The target was shikimate dehydrogenase (NADP(+)) from Bacillaceae.

Target sequence: MLRLGLIGHPVGHSLSPWIHERLMEHEGLEGTYELFDIDPDTFDHQIHELKDKGLDGFNITVPYKEKIIPYLDEVDSSARELGAVNTVKNTARGWVGYNTDGIGFAVSVRNRYPELFYNEQRVLIIGSGGASRGIYHALLEAGLSKIDIANRTIEKAEEVIKSASTNSESKALSLDKAVEQLNDYGLIVQTTVVGMSPNDHTAIIPLYNLKEGTVVSDIVYRPLETRFLQEAKNRGAKLHFGHEMLLQQAVYAFHIWTDTNPDASLLLEGFEKKLKGV

Starting minibinder: MNALDFFFALIEFAKILSRQGKKKTLDDSTYKKLKKFIKILTKNGAPDKYLKRQIKRKVPGLSDEKIKELFEDQ

Every structure and binding outcome here was predicted, and none was measured.

The first mutant changed Lys49 to Tyr and Arg57 to Lys in the binder's third helix. Lys49 had hydrogen-bonded to target Asn119, and Arg57 had formed a salt bridge with target Glu120. Computed binding went down. Both interactions survived, while Tyr49 added packing on target Tyr118 and Lys57 a hydrogen bond to target Ser145. Binder Arg53, however, lost its bond to the target's Phe117 backbone, which may have outweighed those additions.

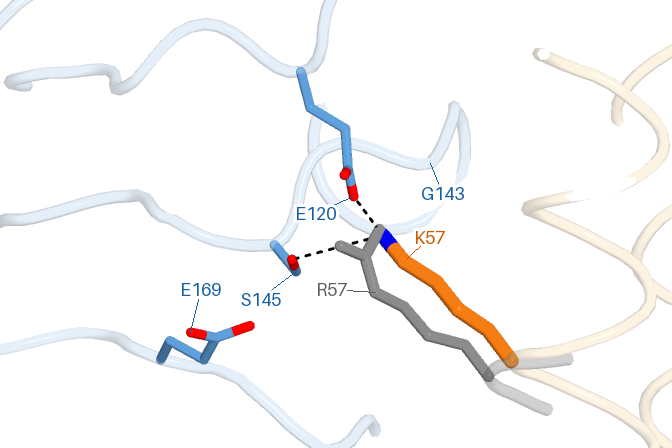
Arg57 to Lys near target Glu120 and Ser145, with the old side chain gray, the new one orange and target residues blue. The close-ups each come from a single predicted structure, whose polar contacts are dashed; some don't hold up in repeat predictions, and the text doesn't count them.

Next came Arg53 to His. This arginine had hydrogen-bonded to the backbone of target Phe117 and Tyr118 and lain against target Glu120 in a salt bridge. Computed binding fell sharply. His53 made only a hydrogen bond to Glu120, and binder Lys49 and Arg57 lost their polar contacts too. Histidine, shorter and mostly neutral, probably could not support this network.

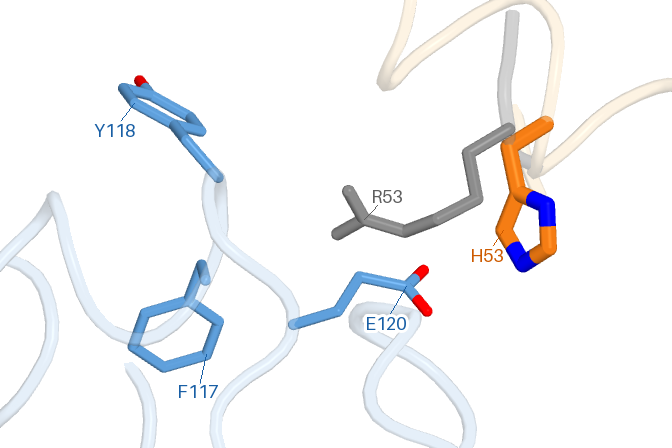
Arg53 to His with target Phe117, Tyr118 and Glu120.

In the binder's first helix, Leu4 to Tyr replaced a residue that rested against target Val251, Tyr252, His255 and Asn261. The result was lower computed binding. The tyrosine reached target Val107 and hydrogen-bonded to Gln248 but left His255 and Asn261. Binder Ala3 and Asp5 also lost contacts, suggesting that the larger ring displaced the start of the helix.

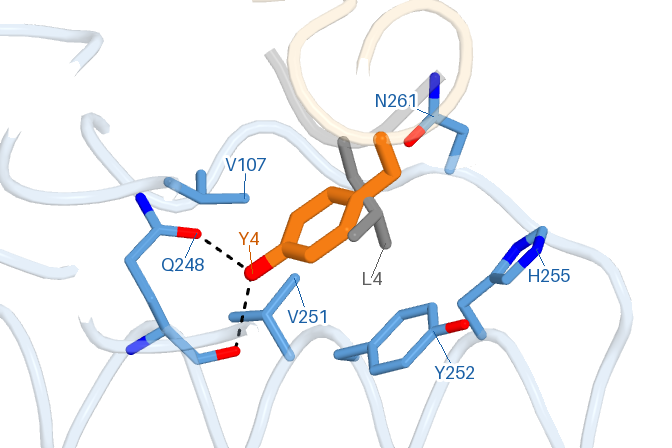
Leu4 to Tyr among target Val107, Gln248, Val251 and Tyr252.

Phe7 to Gln was paired with Ile11 to Glu. Phe7 had nestled among target Ile103, Ala106, Val107, Arg110 and Ala142, while Ile11 touched target Glu141. Computed binding went down a long way. Gln7 hydrogen-bonded to target Arg110 and Glu11 to target Tyr252, but packing on Ala106 and Ala142 disappeared. Polar groups were probably a poor trade on this largely hydrophobic patch, though neither substitution was tested alone.

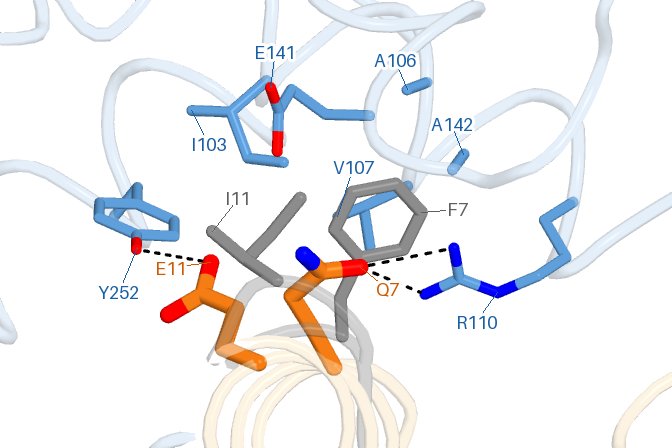
Phe7 to Gln and Ile11 to Glu near target Ile103, Arg110, Glu141 and Tyr252.

Another mutant combined Phe7 to Leu, on that same patch, with Tyr50 to Ile. Tyr50, in the third helix, had packed against target Phe117 and Tyr118 and hydrogen-bonded to the Ala142 backbone. There was a large drop in computed binding, and the binder could not be placed reliably. Removing an aromatic ring from each contacting helix may have been too much, but there were no dependable contacts to confirm it.

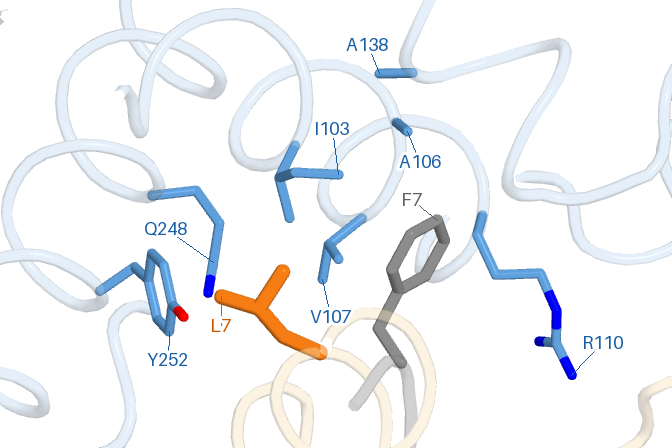
Phe7 to Leu with target Ile103, Ala106, Val107 and Arg110.

Gln54 to Ile altered a third-helix residue lying against target Gly143. Computed binding went up, and this mutant became the current lead. Ile54 touched the same glycine, and binder Asp5 gained packing on target Asn261. Isoleucine may have fitted the exposed backbone well in this design, although the contacts explained little of the gain.

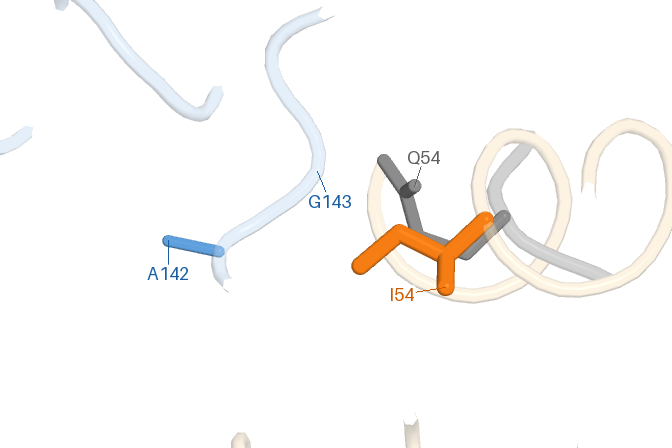
Gln54 to Ile beside target Ala142 and Gly143.

On that lead, Ala3 to Ile, Leu4 to Ile and Ile54 to Leu were made together. Ala3 had touched target Asn111, Leu4 target Val251, Tyr252 and Asn261, and Ile54 target Gly143. Computed binding dropped steeply. Ile3 kept its contact, but Ile4 lost Asn261 and Leu54 only grazed target Glu141 and Gly143. All these side chains stayed hydrophobic, so shape was the likely problem, with no single culprit identifiable.

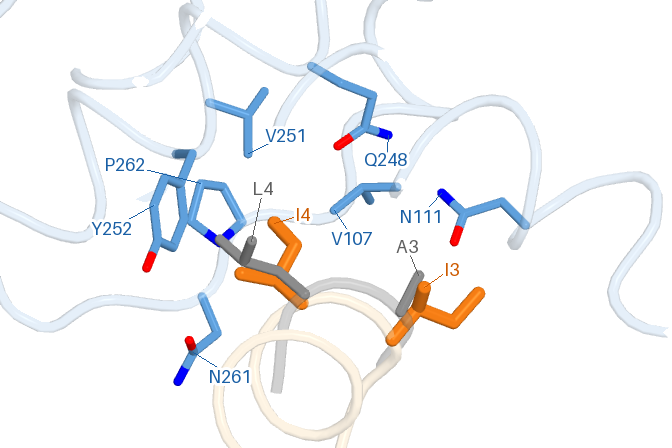
Leu4 to Ile and Ala3 to Ile near target Asn111, Val251, Tyr252 and Asn261.

Phe7 to Leu was then tried with Ile11 to Val, changing the ring on the target's Ile103 patch and the residue against target Glu141. Computed binding declined. Leu7 touched only target Val107 and Tyr252, Val11 met target Ile103 and Tyr252, and binder Ala3 and Asp5 lost their contacts. The smaller side chains seemed to make the helix settle differently without replacing the ring's coverage.

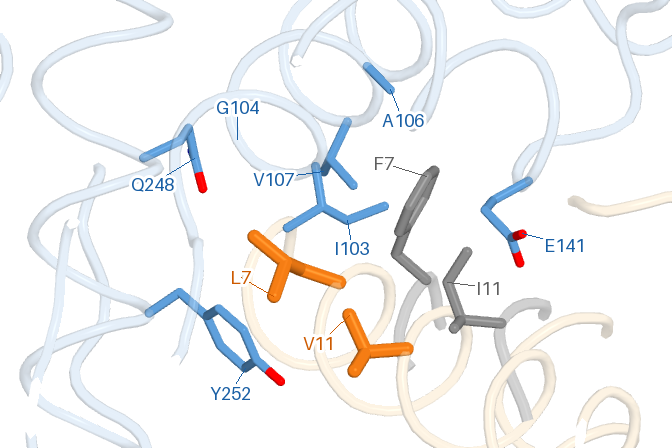
Phe7 to Leu and Ile11 to Val with target Ile103, Val107, Glu141 and Tyr252.

Ile11 to Met came with Thr30 to Ala. Ile11 had leaned on target Glu141, whereas Thr30, in the second helix, had no consistent target contact. Computed binding rose, and both substitutions joined Ile54 in the current lead. Met11 packed on target Ile103, while Ala30 still made no lasting contact. Flexible methionine may have reached the hydrophobic patch more easily, but alanine's preference for helices could also have contributed.

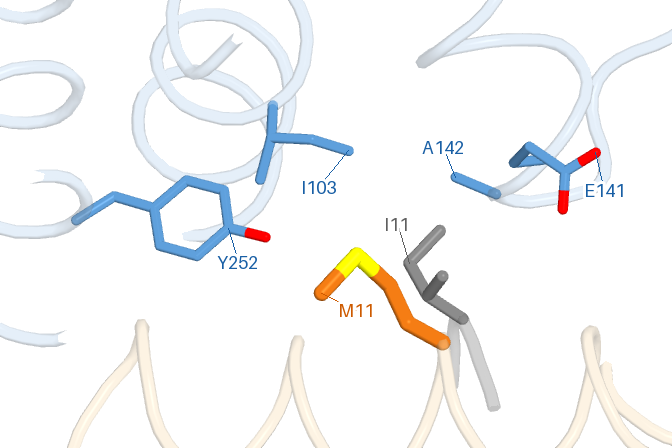
Ile11 to Met near target Ile103, Glu141, Ala142 and Tyr252.

The next mutant carried Phe8 to Tyr, Tyr50 to Asp and Arg53 to Lys. Phe8 had contacted target Tyr252 and His255, Tyr50 had covered target Phe117 and Tyr118, and Arg53 had engaged target Glu120 and nearby backbone. Computed binding went far down, leaving no trustworthy model of the complex. Plausibly, aspartate sacrificed aromatic packing and put negative charge near Glu120, while lysine could not reproduce arginine's hydrogen bonds.

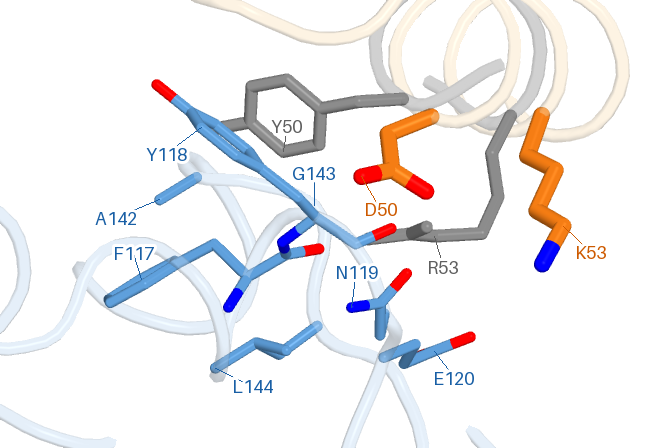
Tyr50 to Asp and Arg53 to Lys, laid onto the earlier design's pose, with target Phe117, Tyr118 and Glu120.

Ala46 to Phe and Lys58 to Leu followed. Ala46, in a binder loop, had just brushed target Tyr118, and Lys58, in the third helix, had formed a salt bridge with target Glu141. The pair sent computed binding down heavily. No reliable binding arrangement emerged, so crowding by the new ring and loss of the charge pair remained only possible explanations.

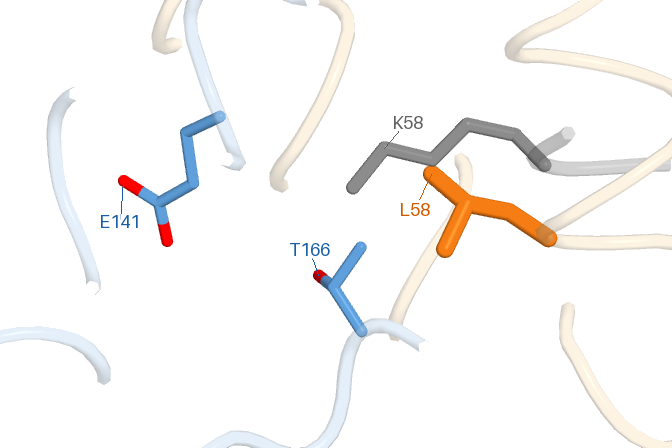
Lys58 to Leu with target Glu141 and Thr166.

Ala3 to Tyr and Leu4 to Trp changed the start of the first helix, where the current lead had Ala3 on target Asn111 and Leu4 on target Tyr252 and His255. Computed binding went down. Both rings reached target Val107, and Trp4 also met target Ile103 and Val251 and hydrogen-bonded to Gln248. Like tyrosine before it, tryptophan left His255, hinting that fit mattered more than added surface.

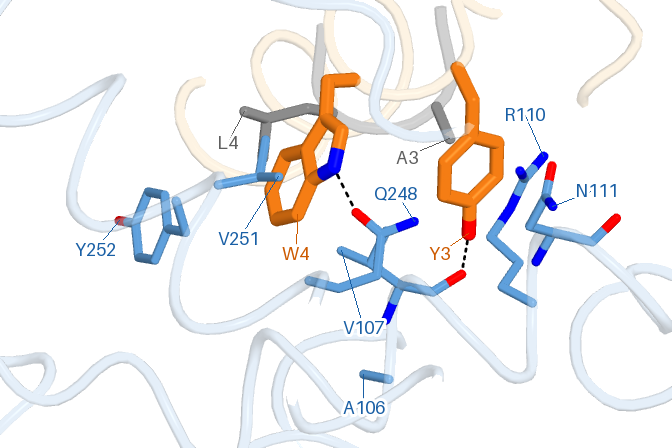
Leu4 to Trp and Ala3 to Tyr among target Val107, Asn111, Gln248 and Tyr252.

Leu4 to Ala shortened that same side chain against target Tyr252 and His255. This also lowered computed binding. Ala4 only skimmed target Asn261 and Pro262, binder Ala3 came off target Asn111, and binder Phe7 and Leu10 came off target Ala142. Leucine therefore appeared to help seat much of the helix.

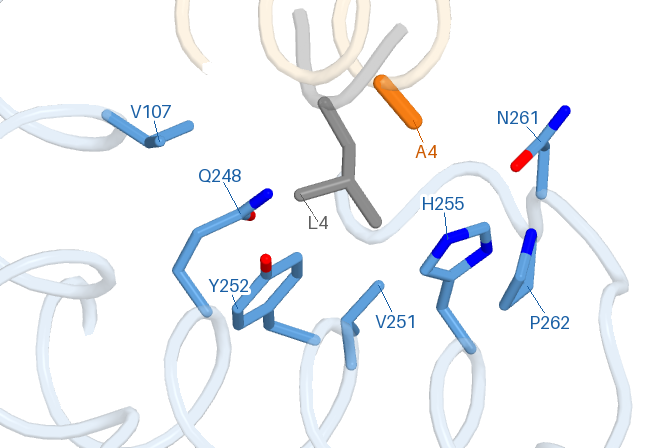
Leu4 to Ala near target Tyr252, His255, Asn261 and Pro262.

Asn2 to Thr, Ala3 to Pro and Phe8 to Leu were introduced together. Asn2 had hydrogen-bonded to the target's Asn261 backbone, Ala3 had touched target Asn111, and Phe8 target Tyr252 and His255. Computed binding climbed, and all three were carried into the current lead. Pro3 and Leu8 kept the same partners, while Thr2 scarcely reached Asn261, so the contacts offered no clear explanation. Threonine followed by proline often starts a helix well, which might have helped.

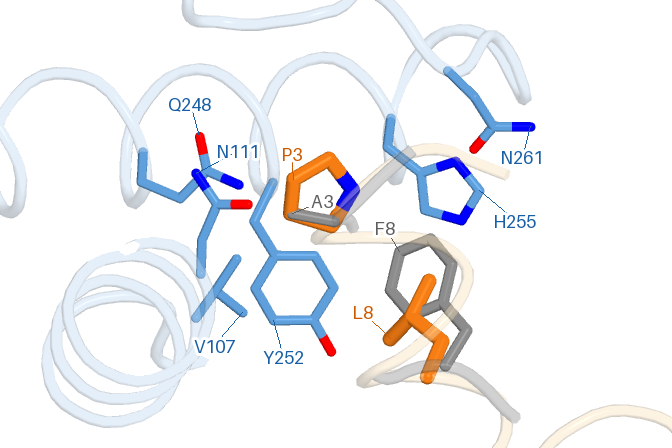
Phe8 to Leu and Ala3 to Pro with target Asn111, Tyr252 and His255.

Thr2 to Asn and Ile54 to Gln restored two starting residues, replacing a faint contact with target Asn261 and packing on target Gly143. Computed binding was essentially unchanged, and the current lead stayed. Asn2 regained its backbone hydrogen bond and Gln54 still lay on Gly143, but binder Arg53 lost its bond to that glycine and Arg57 its packing on target Ser145. The effects may have cancelled, or neither position mattered much in this background.

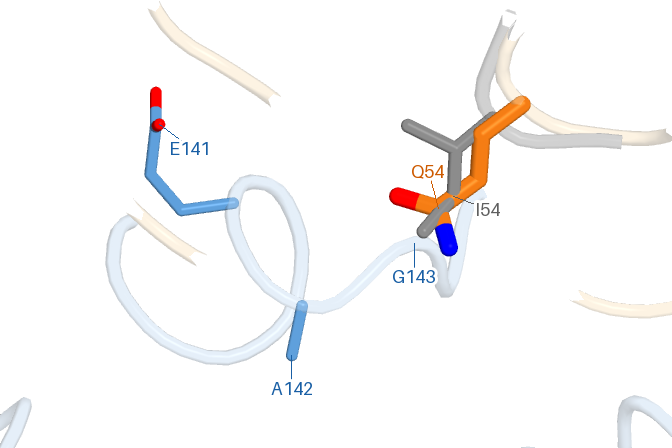
Ile54 to Gln beside target Glu141, Ala142 and Gly143.

The best design overall carried Asn2 to Thr, Ala3 to Pro, Phe8 to Leu, Ile11 to Met, Thr30 to Ala and Gln54 to Ile. Its computed binding was far above the starting design's, and its interface was predicted with confidence.

Final sequence: MTPLDFFLALMEFAKILSRQGKKKTLDDSAYKKLKKFIKILTKNGAPDKYLKRIIKRKVPGLSDEKIKELFEDQ

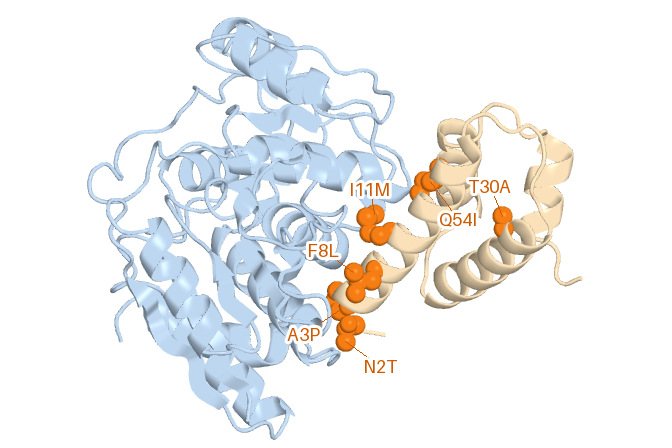
The whole final complex, with the target pale blue, the binder pale orange and side chains that differ from the start as orange spheres.

The predictions favored a well-fitted hydrophobic face on the binder's first helix: Phe7 on target Ile103, Ala106, Val107 and Ala142, and medium-sized Leu4 against target Val251, Tyr252 and His255. Pro3, Leu8 and Met11 suited this face, though each arrived alongside other substitutions.

On the third helix, they favored aromatic Tyr50 against target Phe117 and Tyr118, with long, positively charged side chains nearby: Arg53 and Arg57 for target Glu120 and the surrounding backbone, and Lys58 for target Glu141. Ile54 against target Gly143 helped once but did not appear essential.

They disfavored much larger or smaller residues at position 4, histidine at 53, and every combination that replaced Phe7 or Tyr50. Extra hydrogen bonds or packing did not raise computed binding when they came at the expense of these anchors.